# Designing a nanobody against high-potential iron-sulfur protein

The target is a high-potential iron-sulfur protein from Betaproteobacteria.

Target sequence: MQTSRRQFMIVAASLASSAALLSKESQAAEMLSESDPTAQTLGYKENATKVDKAKFPKYQAGEACDNCSLYQGKAGAANGPCPIYAGKLVAAKGWCNAYVKKA

Starting nanobody (both chains are numbered sequentially): QVQLVETGGGLVQAGGSLRLSCVASGGDSRIIQMGWFRQAPGKERDFVAGIILNVDVTYYQDSVKGRFTISRDNAKNTVYLQMNSLKPEDTAVYYCKALYLSRDGDDPVGEVWGRGTLVTVSS

Predicted starting complex, target first:
């Protein structure tokens, strides 16, 4: 997939890419940038305590990706995939407006 | 099982409008996000527009901003794509996609696609 080679792996083509040259382990997941247009629309922050509560009044203290139903990261990991962002990695302590509390 | 059915595709002249509908049905799952993607012949499937249903937030690919509007009807589990000022480069099969939470709790997130509806924009 050509876009995955150029999307957010500009420098990764540098080093990790010696391993990734090989056909790239499927889904070498990229870290979601706070400047990503969708991330900005949803108010994503890598640190939930920096969420702009004036713009995103739904946010409540204690909410974070690692307690969100959509988060697919492993327990204890610093980050993990989120399907809202096409499997890009979100910070486990981050937050965005798509947050759904785990049951 | 969530199922998606798209309707509203067809042939339209450049500058015209179409409205696509995507009806979600099937069971007891909670749909979190719906969106539209399109695939022109020989190209990869591209994102067009999405909506996060629990907060009613919409977002768009830059090339369609101002021309396309995604919306929903909560009562009907339906998402619409209003496409205005259509151009020949908008010609594609348009697919609806949904992300949902199954009620099992063991399955984290489900994803389903519709079968697509063809939009052809003639010059």
């Amino acid at each position: 997939m050509q876009t995955s080679r150029r999307q957010f792996m500009i420098v990764a083509a540098s080093l990790a890419s010696s391993a990734a040259l090989l056909s790239k382990e499927s889904q070498a997941a990229e870290m979601l940038s706070e400047s990503d247009p969708t991330a900005q629309t949803l108010g994503y922050k890598e640190n939930a305590t920096k969420v702009d509560k004036a713009k995103f009044p739904k946010y409540q203290a204690g909410e974070a990706c690692d307690n969100c139903s959509l988060y697919q990261g492993k327990a204890g990991a610093a980050n993990g995939p989120c399907p809202i962002y096409a499997g890009k990695l979100v910070a486990a302590k981050g937050w965005c407006n798509a947050y759904v509390k785990k049951a | 099982q969530v199922q998606l059915v798209e309707t509203g595709g067809g042939l339209v002249q450049a500058g015209g409008s179409l409205r696509l509908s995507c009806v979600a049905s099937g069971g007891d799952s909670r749909i979190i996000q719906m969106g539209w993607f399109r695939q022109a012949p020989g190209k990869e499937r591209d994102f067009v527009a999405g909506i996060i249903l629990n907060v009613d937030v919409t977002y768009y690919q830059d090339s369609v901003k101002g021309r396309f509007t995604i919306s929903r009807d909560n009562a009907k589990n339906t998402v619409y794509l209003q496409m205005n000022s259509l151009k020949p480069e908008d010609t594609a099969v348009y697919y609806c996609k949904a992300l949902y939470l199954s009620r099992d709790g063991d399955d984290p997130v489900g994803e389903v696609w519709g079968r697509g509806t063809l939009v052809t924009v003639s010059s």

Nothing here is measured experimentally; all structures and binding effects are computational predictions.

## D107R

Q: Does the D107R mutant improve predicted binding over its parent, the starting design?

A: Yes, an improvement, and it becomes the parent. Neither Asp107 nor Arg107, in the binder's CDR3, makes steady contact with the target, so the effect is probably indirect. Elsewhere, binder Gln33 gains a hydrogen bond to the backbone of target Ile84.

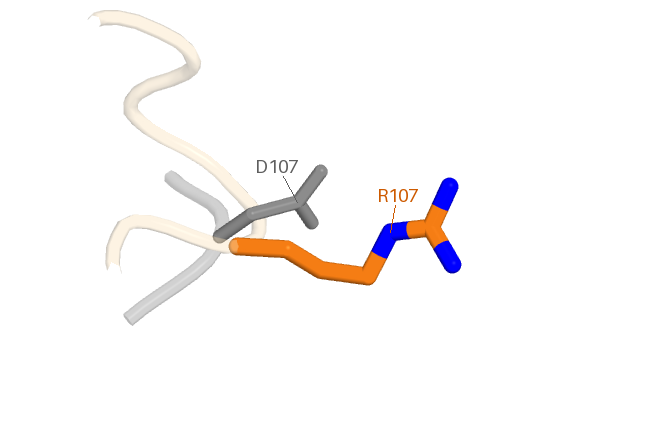
D107R, with the old side chain gray and the new one orange; target residues, blue in these close-ups, are too distant to appear. Only one of the repeated predictions is pictured each time, with dashes for its possible hydrogen bonds; a bond that most other predictions lack is treated as absent in the text.

## I52F, Y59V, L99D, V109T

Q: Is this mutant predicted to bind less well than the parent?

A: Yes, far weaker binding is predicted, and it cannot be placed reliably on the target. In the parent, Ile52 rests against target Leu42, Ile84 and Ala98, Tyr59 against Thr38, Leu99 against Pro83, and Val109 against Leu70. Putting charged and polar groups opposite nonpolar Pro83 and Leu70 may be costly, though no substitution is isolated.

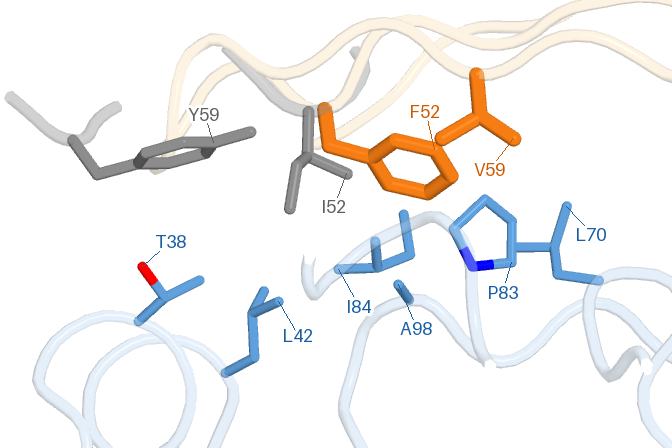
I52F and Y59V, with target Thr38, Leu42, Ile84 and Ala98.

## I32L, I52V, V55I, T58F

Q: Suppose we are deciding whether to order this mutant. Is it predicted to bind better or worse than the parent?

A: Much worse, with no dependable binding mode. The parent's Ile32, in CDR1, meets target Leu70. In CDR2, Ile52 sits on its nonpolar patch, Val55 meets target Asn97 and Thr58 grazes Thr41. Three of the swaps are conservative, which suggests that exact shape matters, or that the bulky Phe58 does not fit.

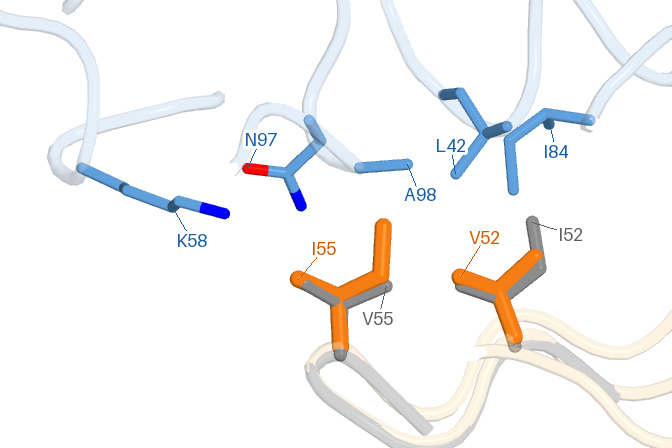
I52V and V55I laid onto the parent's pose, with target Leu42, Ile84, Asn97 and Ala98.

## L101F

Q: Does L101F represent an improvement in predicted binding?

A: No, a large regression, leaving the pose uncertain. The parent's Leu101, in CDR3, nestles against Ser69, Leu70 and Val100 in the target's loops. Phenylalanine is also hydrophobic, but its broad, rigid ring may not fit where branched leucine does.

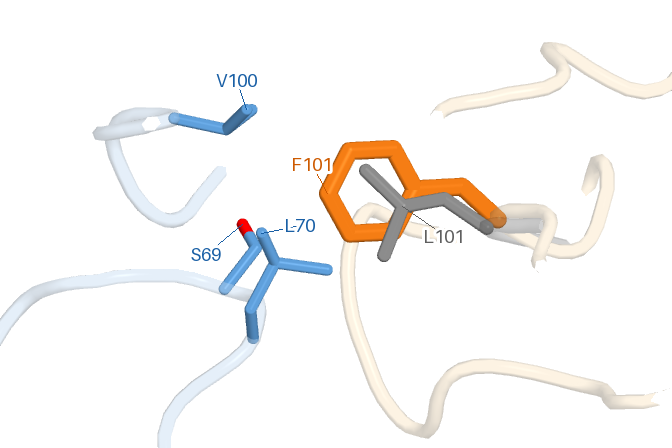
L101F laid onto the parent's pose, with target Ser69, Leu70 and Val100.

## L101E

Q: Is L101E expected to bind less well than the parent?

A: Yes, much weaker binding is expected, again without a reliable pose. Glutamate would bring a charge against target Leu70 and Val100, which cannot replace the water it sheds. Together with L101F, this suggests the site needs both nonpolar character and a leucine-like shape.

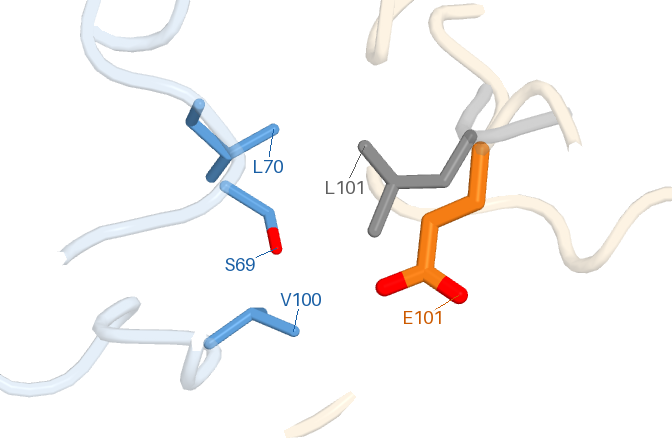
L101E laid onto the parent's pose, with target Ser69, Leu70 and Val100.

## N54F, V55I, P108R

Q: Before we order this mutant, is its predicted binding better or worse than the parent's?

A: Far worse, and its placement is unresolved. The parent's Asn54 only brushes target Lys58, Ala98, Tyr99 and Val100, while Val55 leans on Asn97. Binder Pro108 has no steady contact, but proline restrains a backbone, so replacing it could loosen CDR3. The three effects cannot be separated here.

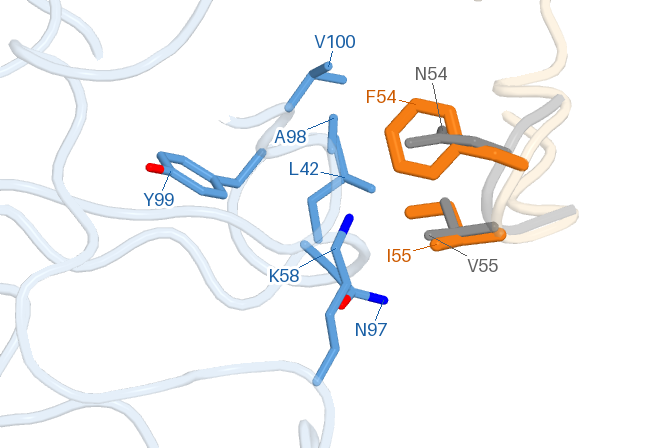
N54F and V55I laid onto the parent's pose, with target Lys58, Asn97, Ala98, Tyr99 and Val100.

## I32V, Q33D, T58A

Q: Does this mutant represent an improvement in predicted binding?

A: Yes, an improvement, and all three substitutions carry forward. Binder Val32 keeps the contact with target Leu70, and Ala58 still grazes Thr41. Binder Asp33 stays against target Ile84 but loses glutamine's backbone hydrogen bond, while binder Tyr59 gains contact with Thr41. Smaller side chains may let the binder seat more closely, though none can be credited alone.

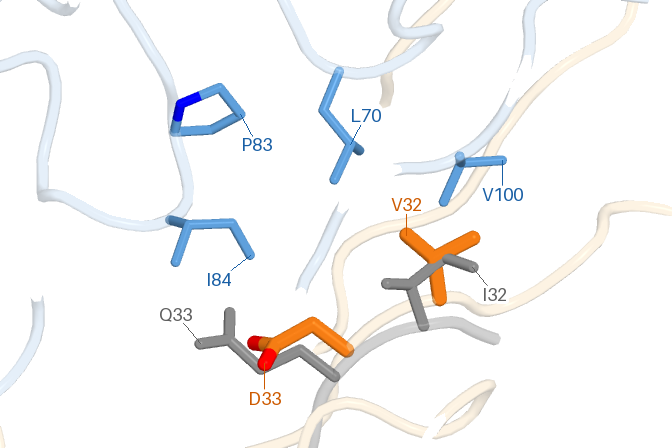
Q33D and I32V, with target Leu70, Pro83 and Ile84.

## D33S, V55L, Y59D

Q: Is weaker binding predicted for this mutant than for the parent?

A: Yes, far weaker binding is predicted, in a different pose. Binder Ser33 loses the contact with target Ile84, and Leu55 meets Asn97 and Ala98 where valine met Lys58. The parent's Tyr59 lies across Thr38 and Thr41 on a target helix, whereas Asp59 only skims Thr38. Losing the ring's broad surface plausibly contributes.

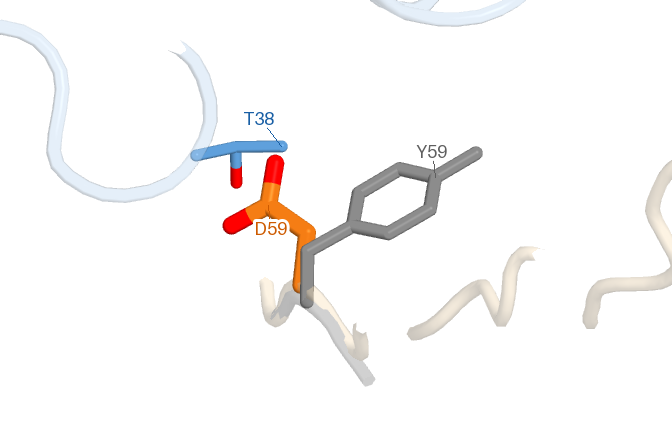
Y59D, with the parent laid onto the new pose and target Thr38 drawn.

## L99A

Q: If we are weighing an order for L99A, is it predicted to bind better or worse than the parent?

A: Much worse, and no trustworthy pose emerges. The parent's Leu99, in CDR3, covers Pro83 and Ile84 on a target loop. Alanine's lone methyl group is probably too small to fill that nonpolar space.

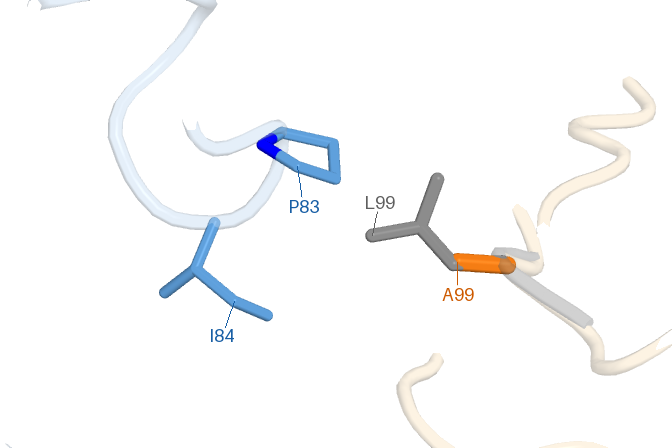
L99A laid onto the parent's pose, with target Pro83 and Ile84.

## I52V, Y59R, L99R

Q: Does this mutant improve on the parent's predicted binding?

A: No, a large regression, with no settled binding mode. Binder Val52 offers less surface to target Leu42, Ile84 and Ala98. Arginines replace the ring lying on target Thr38 and Thr41 and the leucine covering Pro83 and Ile84. Neither site includes an acidic partner, so the charges may go uncompensated.

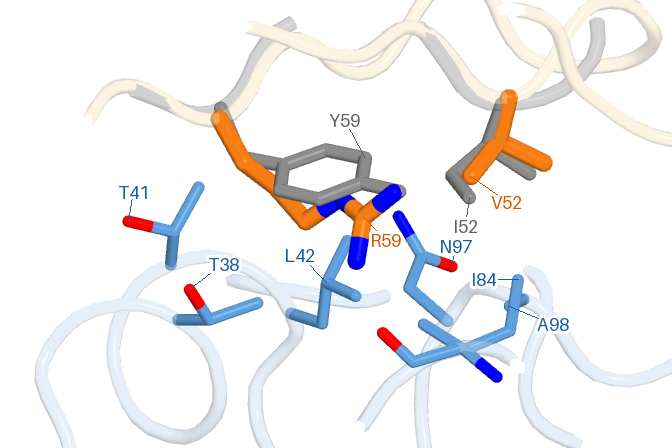
I52V and Y59R laid onto the parent's pose, with target Thr38, Thr41, Leu42, Ile84 and Ala98.

## N54Y, V55F, Y59H, L99F

Q: Would this mutant be expected to bind less well than the parent?

A: Yes, far weaker binding is expected, and the pose is in doubt. The parent's Asn54 grazes target Lys58 and Val100, Val55 meets Lys58, Tyr59 the helix threonines, and Leu99 Pro83 and Ile84. Three added rings may crowd the interface, while histidine offers the helix less surface.

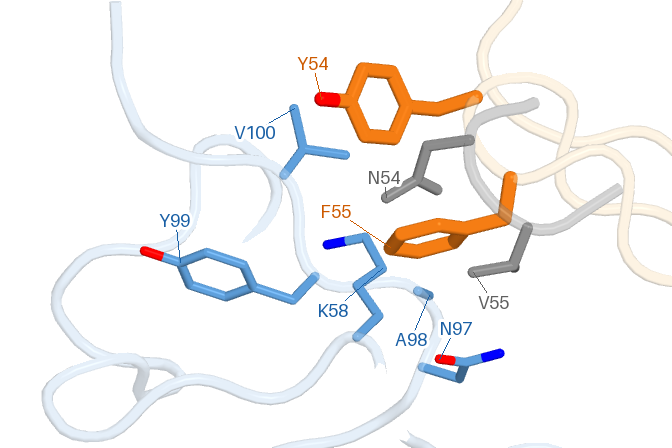
V55F and N54Y, with target Lys58, Asn97, Ala98 and Val100.

## I52W, V55E, Y59S

Q: We are considering ordering this mutant. Is predicted binding better or worse than the parent's?

A: Far worse, without a credible placement. Tryptophan may overfill binder Ile52's spot against target Leu42, Ile84 and Ala98, and Ser59 gives up the ring on Thr38 and Thr41. Binder Glu55 could in principle pair with target Lys58, but nothing here shows that it does.

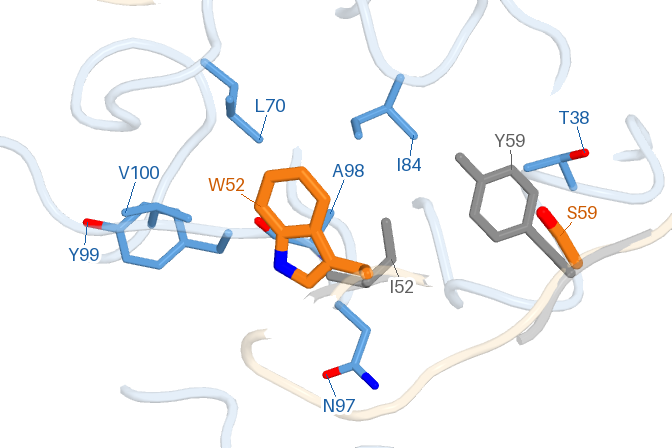
I52W and Y59S laid onto the parent's pose, with target Thr38, Ile84 and Ala98.

## N54F, V55I, L99V, E111V

Q: Does this mutant represent an improvement in predicted binding?

A: Yes, a large improvement, and it becomes the parent. Binder Phe54 settles on target Ala98 and Val100, where asparagine made only glancing contacts, and Ile55 reaches Asn97 as well as Lys58. Binder Val99 keeps target Pro83 but gives up Ile84, and Val111 brushes Pro83, where glutamate had no steady contact.

Elsewhere, the binder's framework Phe37 gains contact with target Ala86, its Leu101 with Leu70, and its Lys97 hydrogen-bonds to the Pro83 backbone. More buried nonpolar surface is a likely explanation. N54F and V55I fared badly alongside P108R in an earlier parent, so their context evidently matters.

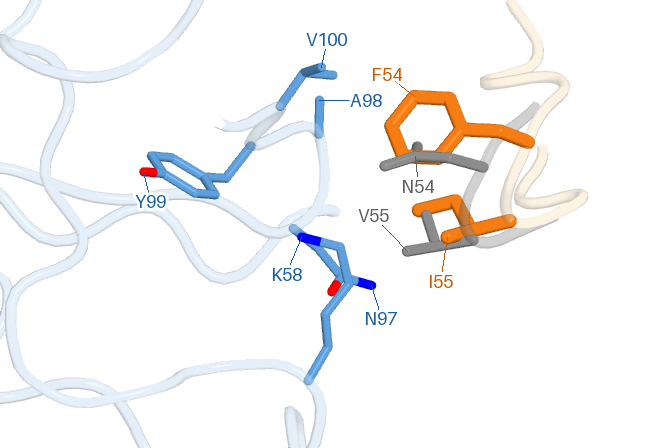
N54F and V55I, with target Lys58, Asn97, Ala98 and Val100.

## D33K

Q: Is D33K predicted to bind less well than the parent?

A: Yes, much weaker binding is predicted. Binder Lys33 keeps aspartate's contact with target Ile84 and adds a hydrogen bond to its backbone. However, binder Lys97 loses its bond to target Pro83, and framework Phe37 and Asp62 lose Ala86 and Pro37, respectively. The longer, positive side chain may displace Lys97 and shift the binder, costing more than it gains.

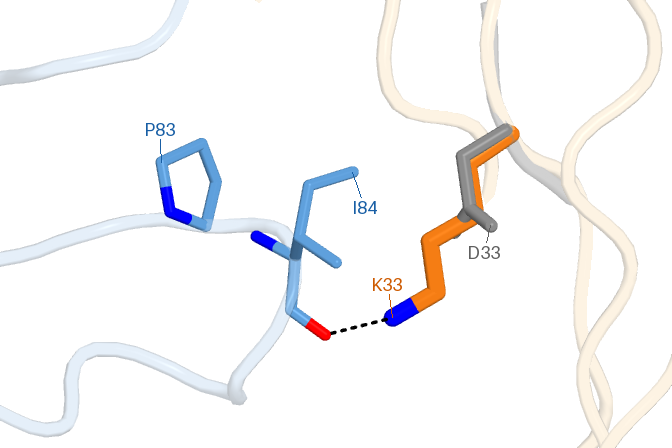
D33K, with target Pro83 and Ile84.

## V32L, Y59G, L101M

Q: With an order in mind, is this mutant predicted to bind better or worse than the parent?

A: Much worse, and the pose changes. Binder Leu32 meets target Pro83 and Ile84 instead of Leu70, and Met101 leaves Ser69 and Leu70 for Pro83. Binder Gly59 merely skims target Thr41. Weakening the hold on both Leu70 and the helix probably lets the binder slip.

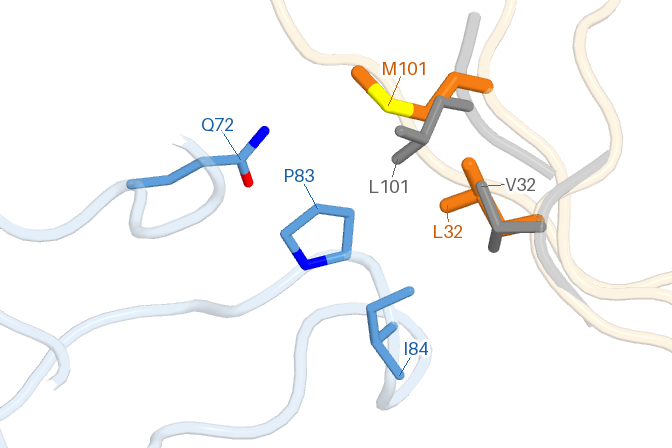
L101M and V32L, with the parent laid onto the new pose and target Gln72, Pro83 and Ile84 drawn.

## F54W, I55S, A58R, L101V

Q: Does this mutant improve predicted binding?

A: No, a large regression, with no reliable pose. Binder Trp54 enlarges the ring facing target Ala98 and Val100, and Arg58 adds bulk and charge beside Thr41. Binder Ser55 offers less surface to target Lys58 and Asn97, and Val101 less to Ser69 and Leu70. Crowding or gaps could be responsible.

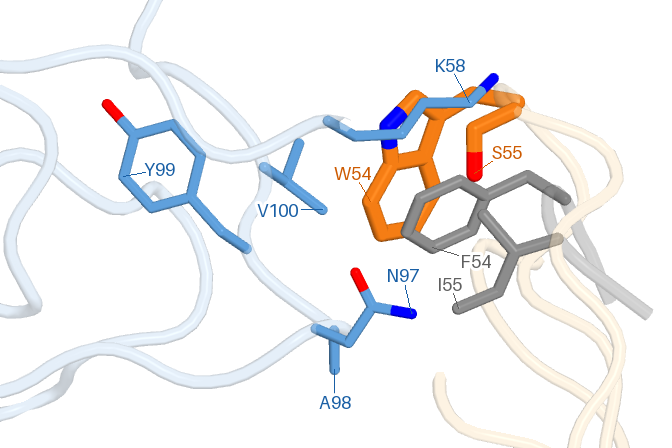
F54W and I55S, with target Lys58, Asn97, Ala98 and Val100.

## I55T, V99A, V111Y

Q: Is weaker binding expected from this mutant than from the parent?

A: Yes, far weaker binding is expected, and its placement is uncertain. Binder Thr55 is smaller and more polar than the isoleucine against target Lys58 and Asn97. Beside target Pro83, one binder valine shrinks and the other becomes a large ring. Alanine at position 99 has already fared poorly alone, making it a reasonable suspect.

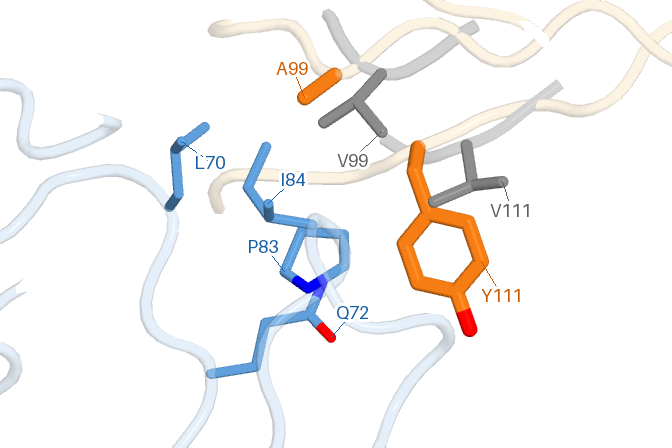
V111Y and V99A, with target Pro83 and Ile84.

## F54M

Q: Suppose F54M is up for ordering. Is it predicted to bind better or worse than the parent?

A: Far worse. The parent's Phe54 lies against target Ala98 and Val100, whereas Met54 only grazes Val100. This single substitution suggests that hydrophobicity alone is insufficient, and that the flat ring covers this patch better than a flexible chain.

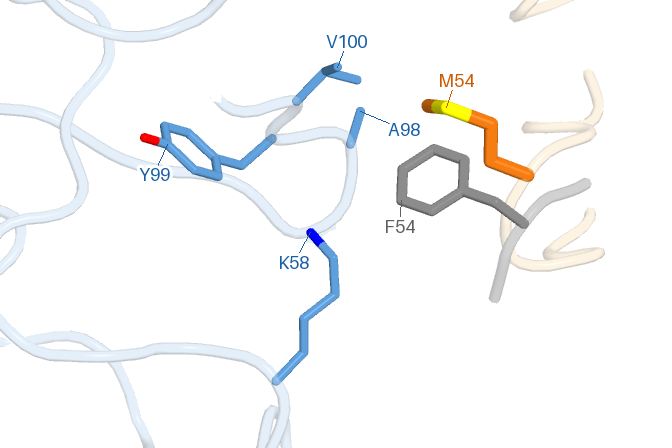
F54M, with target Lys58, Ala98, Tyr99 and Val100.

## D33W, I55Q, A58Y, V109I

Q: Does this mutant represent an improvement in predicted binding?

A: No, a large regression, without a dependable pose. Binder Trp33 and Tyr58 put large rings where small residues face target Ile84 and Thr41. Binder Gln55 adds polarity beside target Lys58 and Asn97, and Ile109 enlarges the valine touching Leu70 and Gln72. Crowding is plausible, but no one substitution can be blamed.

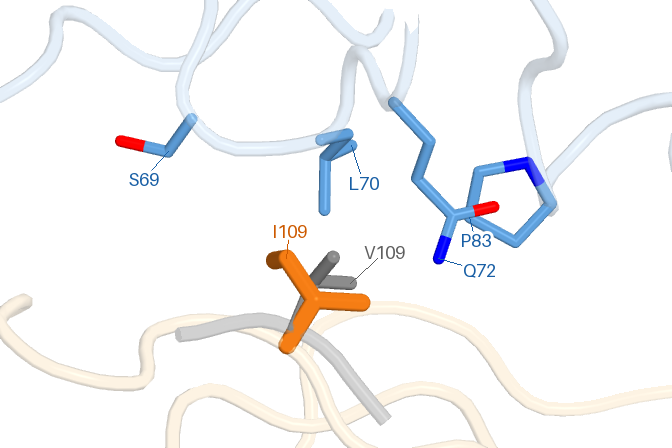
V109I laid onto the parent's pose, with target Ser69, Leu70, Gln72 and Pro83.

## What this target wants from a binder

The best design overall carries I32V, Q33D, N54F, V55I, T58A, L99V, D107R and E111V. It is predicted to bind far better than the start, and its interface is modelled with confidence.

Final sequence: QVQLVETGGGLVQAGGSLRLSCVASGGDSRIVDMGWFRQAPGKERDFVAGIILFIDVAYYQDSVKGRFTISRDNAKNTVYLQMNSLKPEDTAVYYCKAVYLSRDGDRPVGVVWGRGTLVTVSS

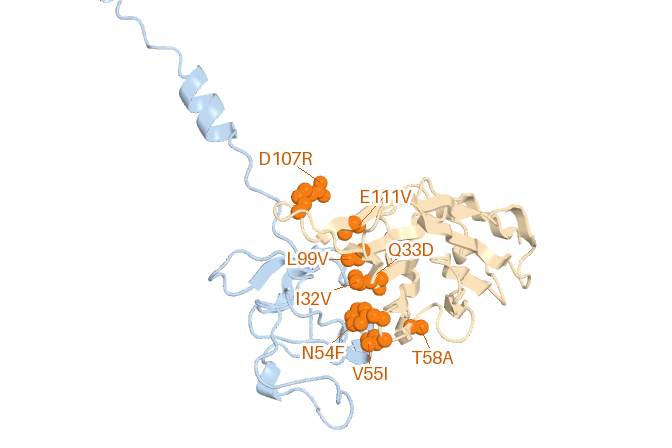
The final complex, with the target pale blue, the binder pale orange and side chains that differ from the start as orange spheres.

The predictions favor closely fitted, mostly nonpolar side chains. Single substitutions give the clearest support for binder Phe54 on target Ala98 and Val100, Leu101 on Ser69 and Leu70, and an aliphatic residue larger than alanine at position 99, on Pro83. They also favor Asp33 over lysine beside target Ile84, and Arg107 over aspartate away from the interface.

Less directly, they favor keeping binder Ile52 on target Leu42, Ile84 and Ala98, and Tyr59 on the helix at Thr38 and Thr41, although these were only changed in combination. Binder Val32 and Val109 flank target Leu70, Ile55 meets Lys58 and Asn97, and small Ala58 sits beside Thr41. Binder Lys97 bonds to the target's Pro83 backbone, with framework support from Phe37 and Asp62.

The predictions argue against putting charge on the nonpolar patches, stripping bulk from binder positions 59 and 99, adding rings where a branched side chain already fits, and gaining one hydrogen bond at the expense of the surrounding contacts.